# Designing a minibinder against DnaJ, mutation by mutation

Target, from the bacterial molecular chaperone DnaJ: MSEAKIAQFLALKEAHPQSEMPRWTLATTYAELGRHDEAIAEFQALISMKPDYCVAYLHMGSSLLEADRPEDAIEVLEQARQLAIDQSHTAPRQEAEMLLEQAREELE

Starting binder, 72 residues: SRPERRAALEHLQKRFRLFLIQVDQFLRWVRGVIRRTGIENISPSDLEIIRAVAPHLVELLAPYGERFAEFA

The two are predicted to dock like this:
Amino acid sequence: MSEAKIAQFLALKEAHPQSEMPRWTLATTYAELGRHDEAIAEFQALISMKPDYCVAYLHMGSSLLEADRPEDAIEVLEQARQLAIDQSHTAPRQEAEMLLEQAREELE
Amino acid sequence: SRPERRAALEHLQKRFRLFLIQVDQFLRWVRGVIRRTGIENISPSDLEIIRAVAPHLVELLAPYGERFAEFA
């Protein structure tokens, strides 16, 4: 069931390489399944494609925290917070700030 | 235990907030597609993506647009 969904979105990504939406959907699907290393790799590729894609940094940061990588999470979450400010996206900004607090607590 | 239940609830709430942000991002993308082209001129590529990600949205819109009816 979950493997069929991953296969579907992989095919979608291959068929539509210029669209960010197949990569976004594949990455968030990996994260929902708890496959955080795979999600992180796809979010990184999406960021390389669209460096101003705020939610990609935000969700990558969440997966990095789930993967017990809080120092790496801080780097991408600071970028997510700044992009959310620049783009006036309130919910992503608030979430980035909450995840930054979580990441810093994990390092203490 | 009580601390474990609180941690589980907080984790679920975080996942739900992230899910809402995820859904909003998709809907913003869909609105952008429609705004650029109009609902009757959405590209086959974008329609295929919408059908794959949200097949029920295609079904819901079919009565209102010929292109969506073709994909329903």

The site is largely helical. Binder helix 1 lies across the target's Trp24, Leu58 and His59 and passes two acidic residues, Glu66 and Glu95. Helix 2 meets the target's Leu12, His16, Met21 and Thr25.

All structures and binding effects here are computed, and experiments would be needed to confirm them. Each variant is built on and compared with the best design so far, called the reference.

## Gln22Asp

What happens when a shorter, acidic side chain replaces this helix 1 glutamine?

Prediction: The mutation is expected to hurt. Gln22 rests against the target's Trp24 and Thr28 and hydrogen-bonds to its Glu32. Aspartate keeps the Trp24 contact and bonds to the target's His59, but loses Thr28 and brings negative charge near Glu32. Repulsion may contribute, as may the lost backbone hydrogen bond from binder Leu18 to His59.

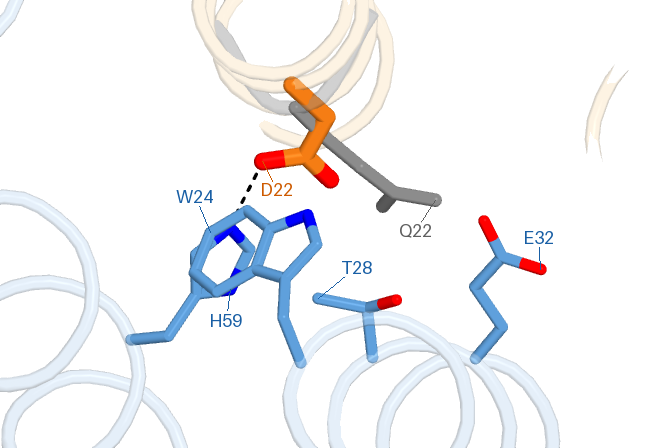
Gln22Asp beside target Trp24, Thr28, Glu32 and His59, with the old side chain gray, the new one orange and target residues blue. In every panel, a dashed line is a polar contact in that particular model; only those that persist from model to model count as bonds in the text.

## Arg15Tyr/Ser45Tyr

How does the binder fare with a new tyrosine on each helix?

Prediction: This pair is expected to hurt badly. Arg15 grazes the target's Glu32, whereas Tyr15 grazes its Glu66. Position 45 trades a hydrogen bond to the target's His16 for packing against it. Lost charge or added bulk could be responsible, and neither mutation is tested alone.

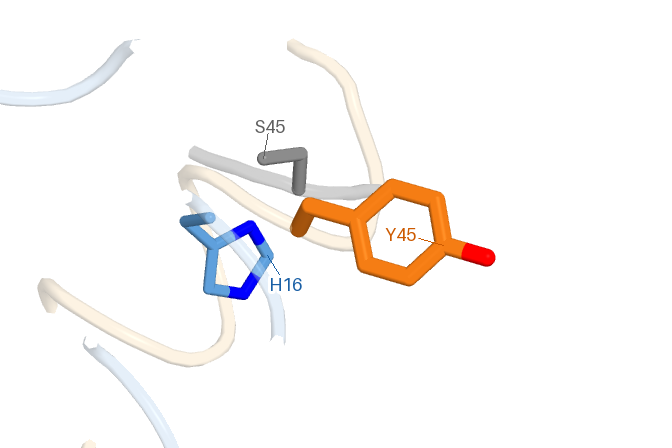
Ser45Tyr with target His16.

## Arg17Tyr

What if an aromatic ring replaces this helix 1 arginine?

Prediction: Expect it to hurt a great deal. Arg17 lies against the target's Glu95 and Met98 and forms a salt bridge with Glu95, which tyrosine only brushes. Binder Lys14 also loses its salt bridge to the target's Glu66. The large, rigid ring may fit this spot poorly.

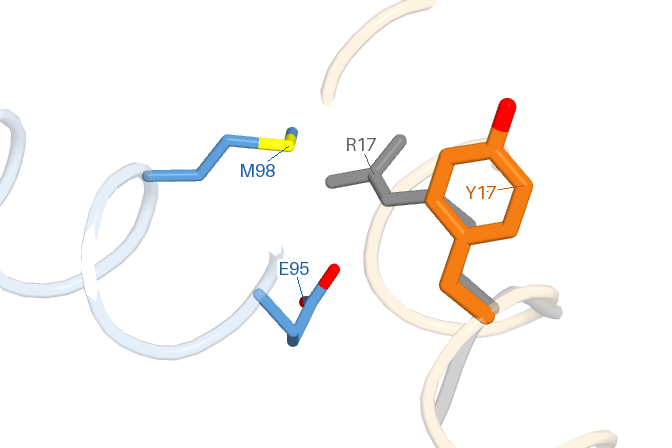
Arg17Tyr with target Glu95 and Met98.

## Gln22Met/Arg28Phe

What follows when two polar residues on helix 1 become hydrophobic?

Prediction: The variant is expected to hurt binding. Methionine preserves the packing with the target's Trp24 and Thr28 but loses the hydrogen bond to its Glu32. Position 28 gives up a faint contact with the target's His89. The missing bond is a plausible cause, though Phe28 may share the blame.

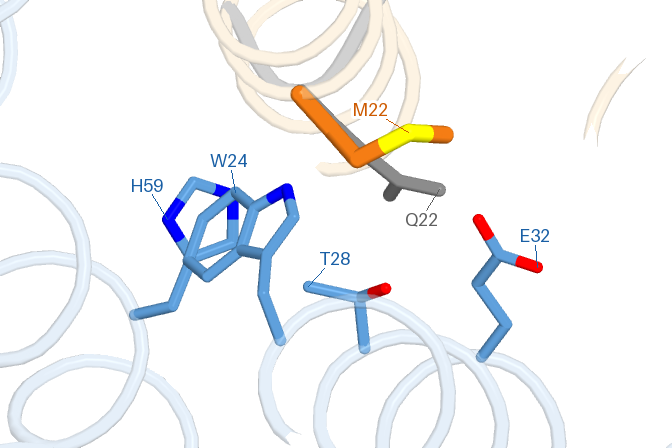
Gln22Met with target Trp24, Thr28, Glu32 and His59.

## Thr37Ser

Does removing one methyl group from helix 1 matter?

Prediction: Little change is expected. Neither side chain makes lasting contact with the target, which probably explains the indifference.

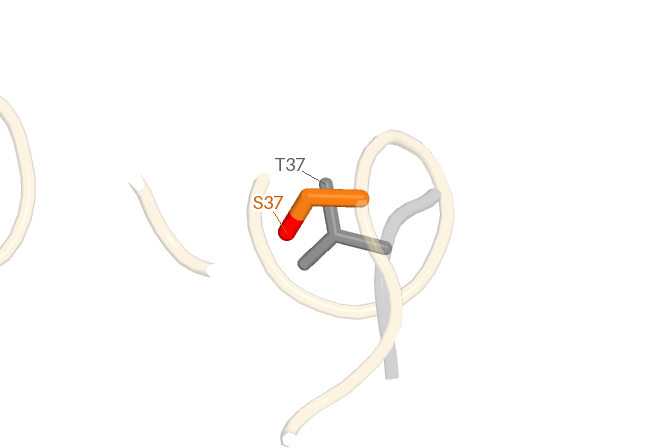
Thr37Ser, with no target residue near enough to draw.

## His11Arg/Arg15Gln

What comes of moving a positive charge one turn along helix 1?

Prediction: Binding should stay about level. Arg11 turns a glancing contact with the target's Glu66 into a salt bridge, while Gln15 loses a faint contact with its Glu32. The effects may cancel, or both may be small.

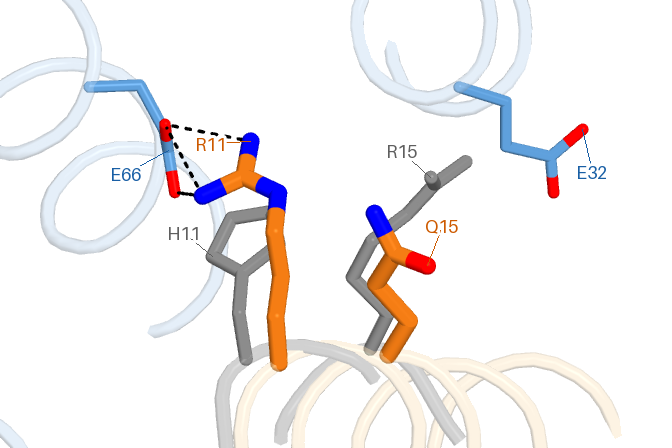
His11Arg/Arg15Gln with target Glu32 and Glu66.

## Gln22His/Glu48Leu

How do a histidine on helix 1 and a leucine on helix 2 work together?

Prediction: They are expected to hurt. His22 still touches the target's Trp24 and Thr28, but its hydrogen bond goes to Trp24 instead of Glu32. Leu48 loses glutamate's packing and hydrogen bond with the target's His16. Either disruption could account for the decline.

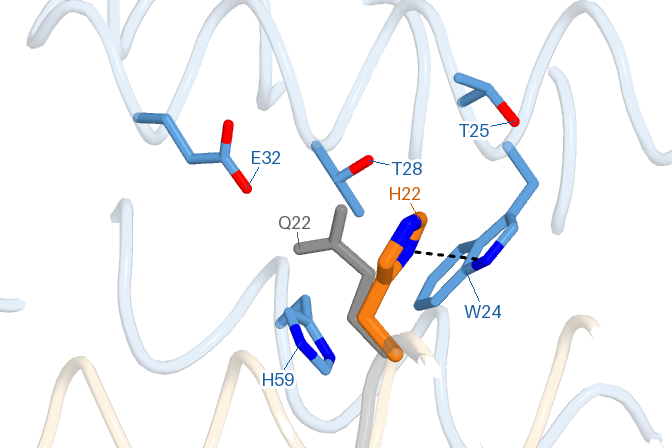
Gln22His with target Trp24, Thr25, Thr28, Glu32 and His59.

## Val58Ala

What does trimming this helix 2 side chain do?

Prediction: It is expected to make little difference. Neither residue engages the target. Binder Glu48 and Ala52 lose packing with the target's His16 and Leu12, respectively, at no apparent cost.

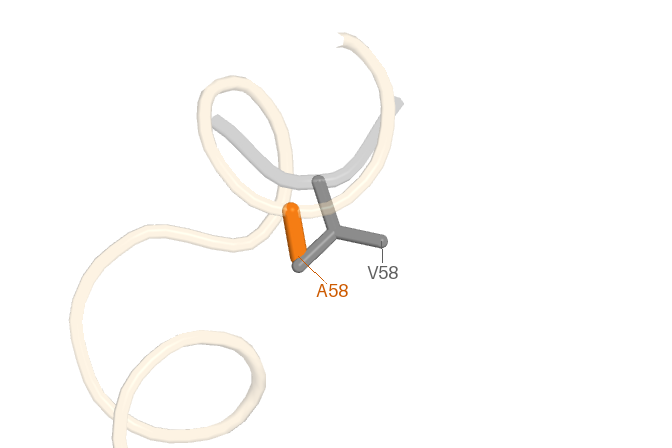
Val58Ala, with no target residue in drawing range.

## Pro55Arg

What happens when arginine replaces a proline within helix 2?

Prediction: This mutation is expected to help, and the variant becomes the reference. Neither residue holds a steady contact with the target, but neighboring binder His56 now meets the target's Phe9 and hydrogen-bonds to its Thr29. Binder Gln22 switches its hydrogen bond from the target's Glu32 to Thr28. Proline lacks the backbone NH that helices use for hydrogen bonding, so replacing it may let helix 2 settle differently.

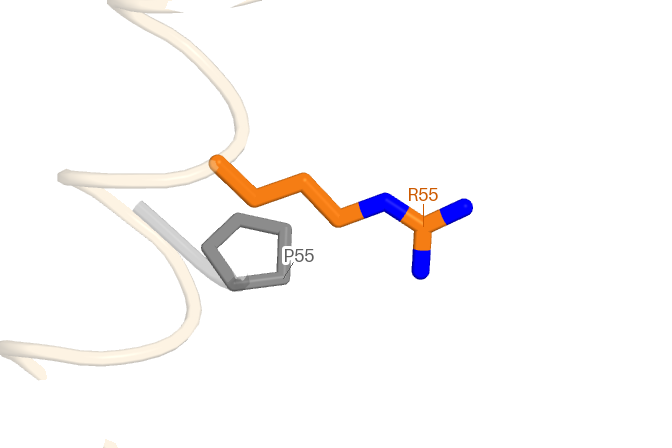
Pro55Arg, with no target residue close enough to show.

## Phe19Ala/Ala52Asp

What if helix 1 loses a ring while helix 2 gains a negative charge?

Prediction: No real shift is expected. Phe19 only skims the target's Glu32, and alanine loses that contact. Position 52 stays at the fringe of the target's Gln8, Phe9 and Leu12, so both positions seem peripheral.

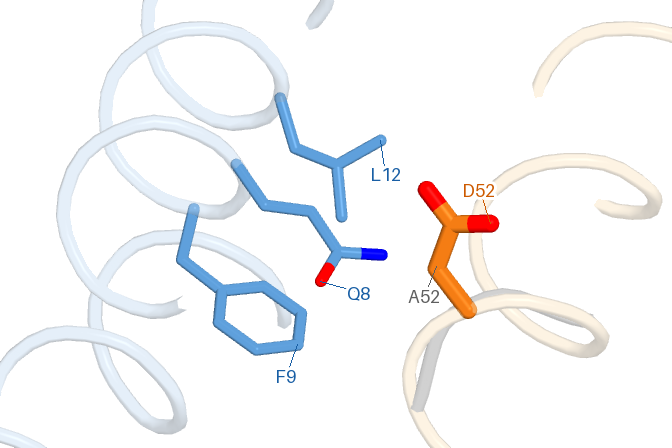
Ala52Asp with target Gln8, Phe9 and Leu12.

## Ile21Thr/Gln22Lys

How does helix 1 respond to threonine and lysine side by side?

Prediction: The combination is expected to hurt. Ile21 nestles among the target's Val55, Leu58, His59, Ala91, Pro92 and Glu95, while the smaller, polar threonine reaches only its Trp24. Lys22 gains a salt bridge to the target's Glu32 and a hydrogen bond to its Thr29, but leaves Trp24. Lost hydrophobic packing probably outweighs the gains, though the two mutations are not separated.

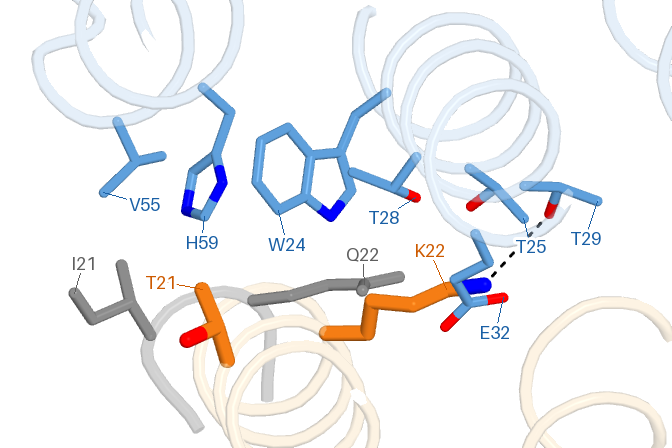
Ile21Thr/Gln22Lys with target Trp24, Thr25, Thr28, Thr29, Glu32, Val55 and His59.

## Pro63Glu/Gly65Arg

What results from swapping a proline and a glycine in helix 2 for charged residues?

Prediction: The pair is expected to help, and it joins Pro55Arg in the new reference. Unlike proline, Glu63 reaches the target's Met1, touching it and hydrogen-bonding to its backbone. Position 65 stays clear of the target. Both new residues generally suit helices better than the old ones, so the gain could come from the contact, a steadier helix or both.

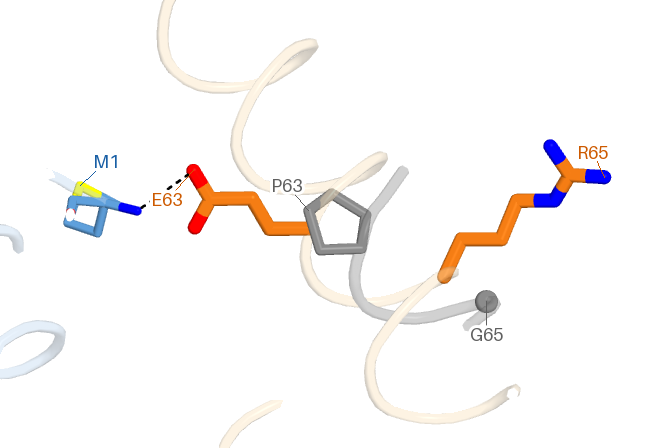
Pro63Glu/Gly65Arg with target Met1.

## Ser45Asp

What does an acidic side chain do at this helix 2 position?

Prediction: Binding is expected to remain much the same. Serine's hydrogen bond to the target's His16 gives way to simple packing. That bond seems dispensable, so its loss alone is unlikely to explain the Arg15Tyr/Ser45Tyr result.

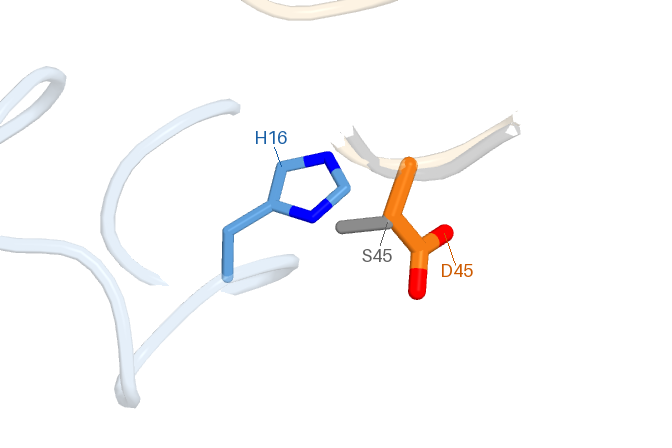
Ser45Asp with target His16.

## Phe26Met

What if a flexible hydrophobic chain replaces this helix 1 ring?

Prediction: The expected effect is neutral. Phe26 leans on the target's Met21, while methionine makes only light contact. Close packing here seems to contribute little.

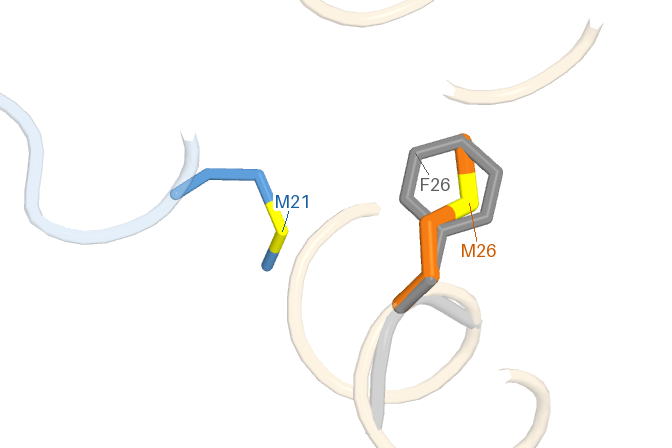
Phe26Met with target Met21.

## Phe26Tyr

And what if the ring stays but gains a hydroxyl group?

Prediction: No appreciable change is expected. Tyrosine also loosens the contact with the target's Met21, supporting the idea that this position has some latitude.

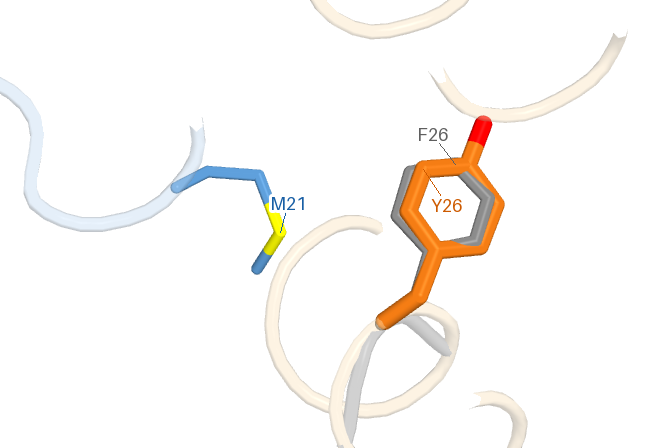
Phe26Tyr with target Met21.

## Val53Arg

How does a long, charged residue fare in place of this helix 2 valine?

Prediction: It is expected to hurt. Arginine keeps valine's contact with the target's Thr25 and adds a hydrogen bond to its Thr28. However, binder Gln25 loses the target's Trp24, and binder Glu63 loses the target's Met1. The larger side chain may push the surrounding interface out of place.

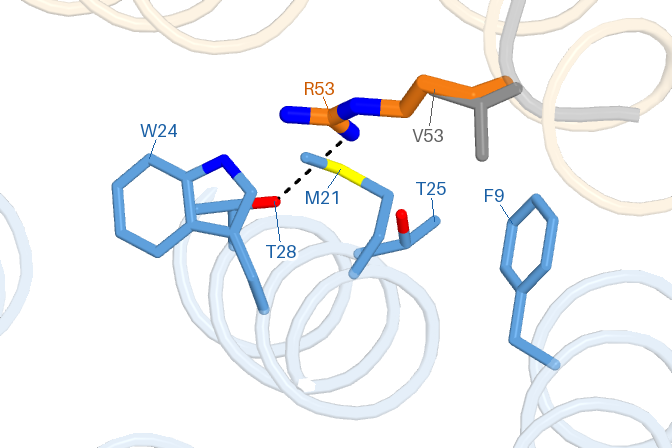
Val53Arg with target Phe9, Met21, Trp24, Thr25 and Thr28.

## Arg17His

What does histidine do at position 17 of helix 1?

Prediction: It should leave binding roughly unchanged. Histidine loses the target's Met98 and the salt bridge to its Glu95, while binder Lys14 gains a hydrogen bond to the target's Gln102. Losing the bridge therefore seems insufficient to explain tyrosine's large penalty, although that variant had an earlier reference.

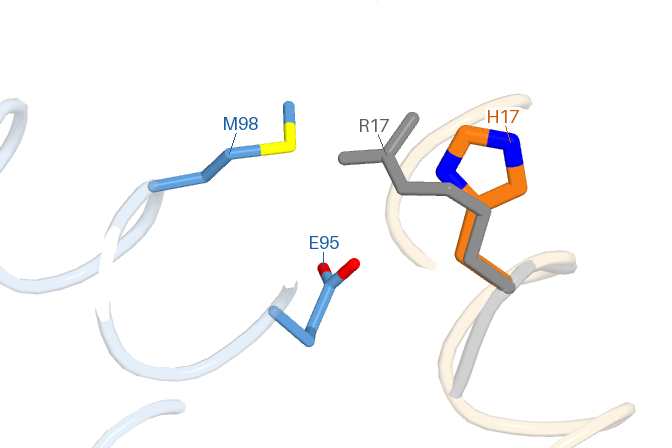
Arg17His with target Glu95 and Met98.

## Arg17Lys

What about lysine, which shares arginine's charge?

Prediction: The variant is expected to perform about like the reference. Lys17 touches the target's Glu95 without a salt bridge. Binder Lys14 loses its bridge to the target's Glu66, as it does with tyrosine, but again bonds to the target's Gln102. That bond may compensate, though the contacts do not fully explain why tyrosine differs so much.

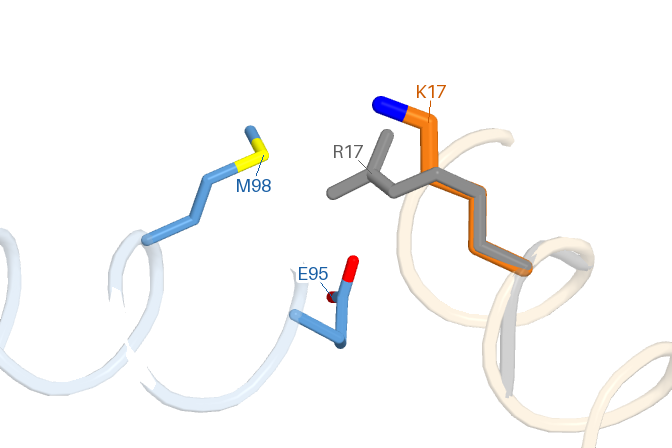
Arg17Lys with target Glu95 and Met98.

## The resulting design

The best design carries Pro55Arg/Pro63Glu/Gly65Arg. It is predicted to bind far better than the starting binder, with a confidently modelled interface.

Final sequence: SRPERRAALEHLQKRFRLFLIQVDQFLRWVRGVIRRTGIENISPSDLEIIRAVARHLVELLAEYRERFAEFA

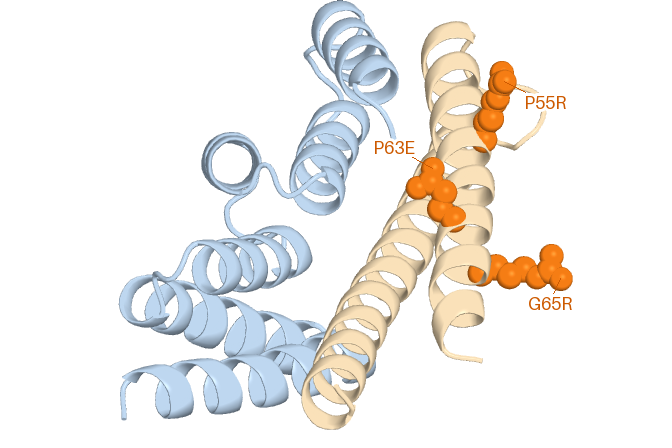
The final complex, with the target pale blue, the binder pale orange and side chains that differ from the start as orange spheres.

## What this target wants

On binder helix 1, the predictions favor hydrophobic Leu18 and Ile21 against the target surface around Leu58 and His59. Beside them, neutral, polar Gln22 both packs and hydrogen-bonds, and every variant replacing it fares worse, though only aspartate is tested alone. Binder Gln25, never mutated, bonds to the target's Tyr53. Basic Lys14, Arg15 and Arg17 pair with the target's Glu66, Glu32 and Glu95, respectively, but position 17 also accepts histidine or lysine.

On binder helix 2, Ile49 packs among the target's Leu12, His16, Met21 and Pro22, and compact valine is preferred to arginine at 53. The predictions favor helix-friendly residues over proline and glycine at 55, 63 and 65, the last two tested only together. In the final model, this stretch of helix reaches the target's Met1, Lys5, Phe9, Thr29 and Glu32.

The predictions argue against binder Tyr17, Asp22 and Arg53, and against the paired tyrosines at 15 and 45. They also favor preserving existing packing, since an added hydrogen bond or salt bridge does not by itself signal a better design.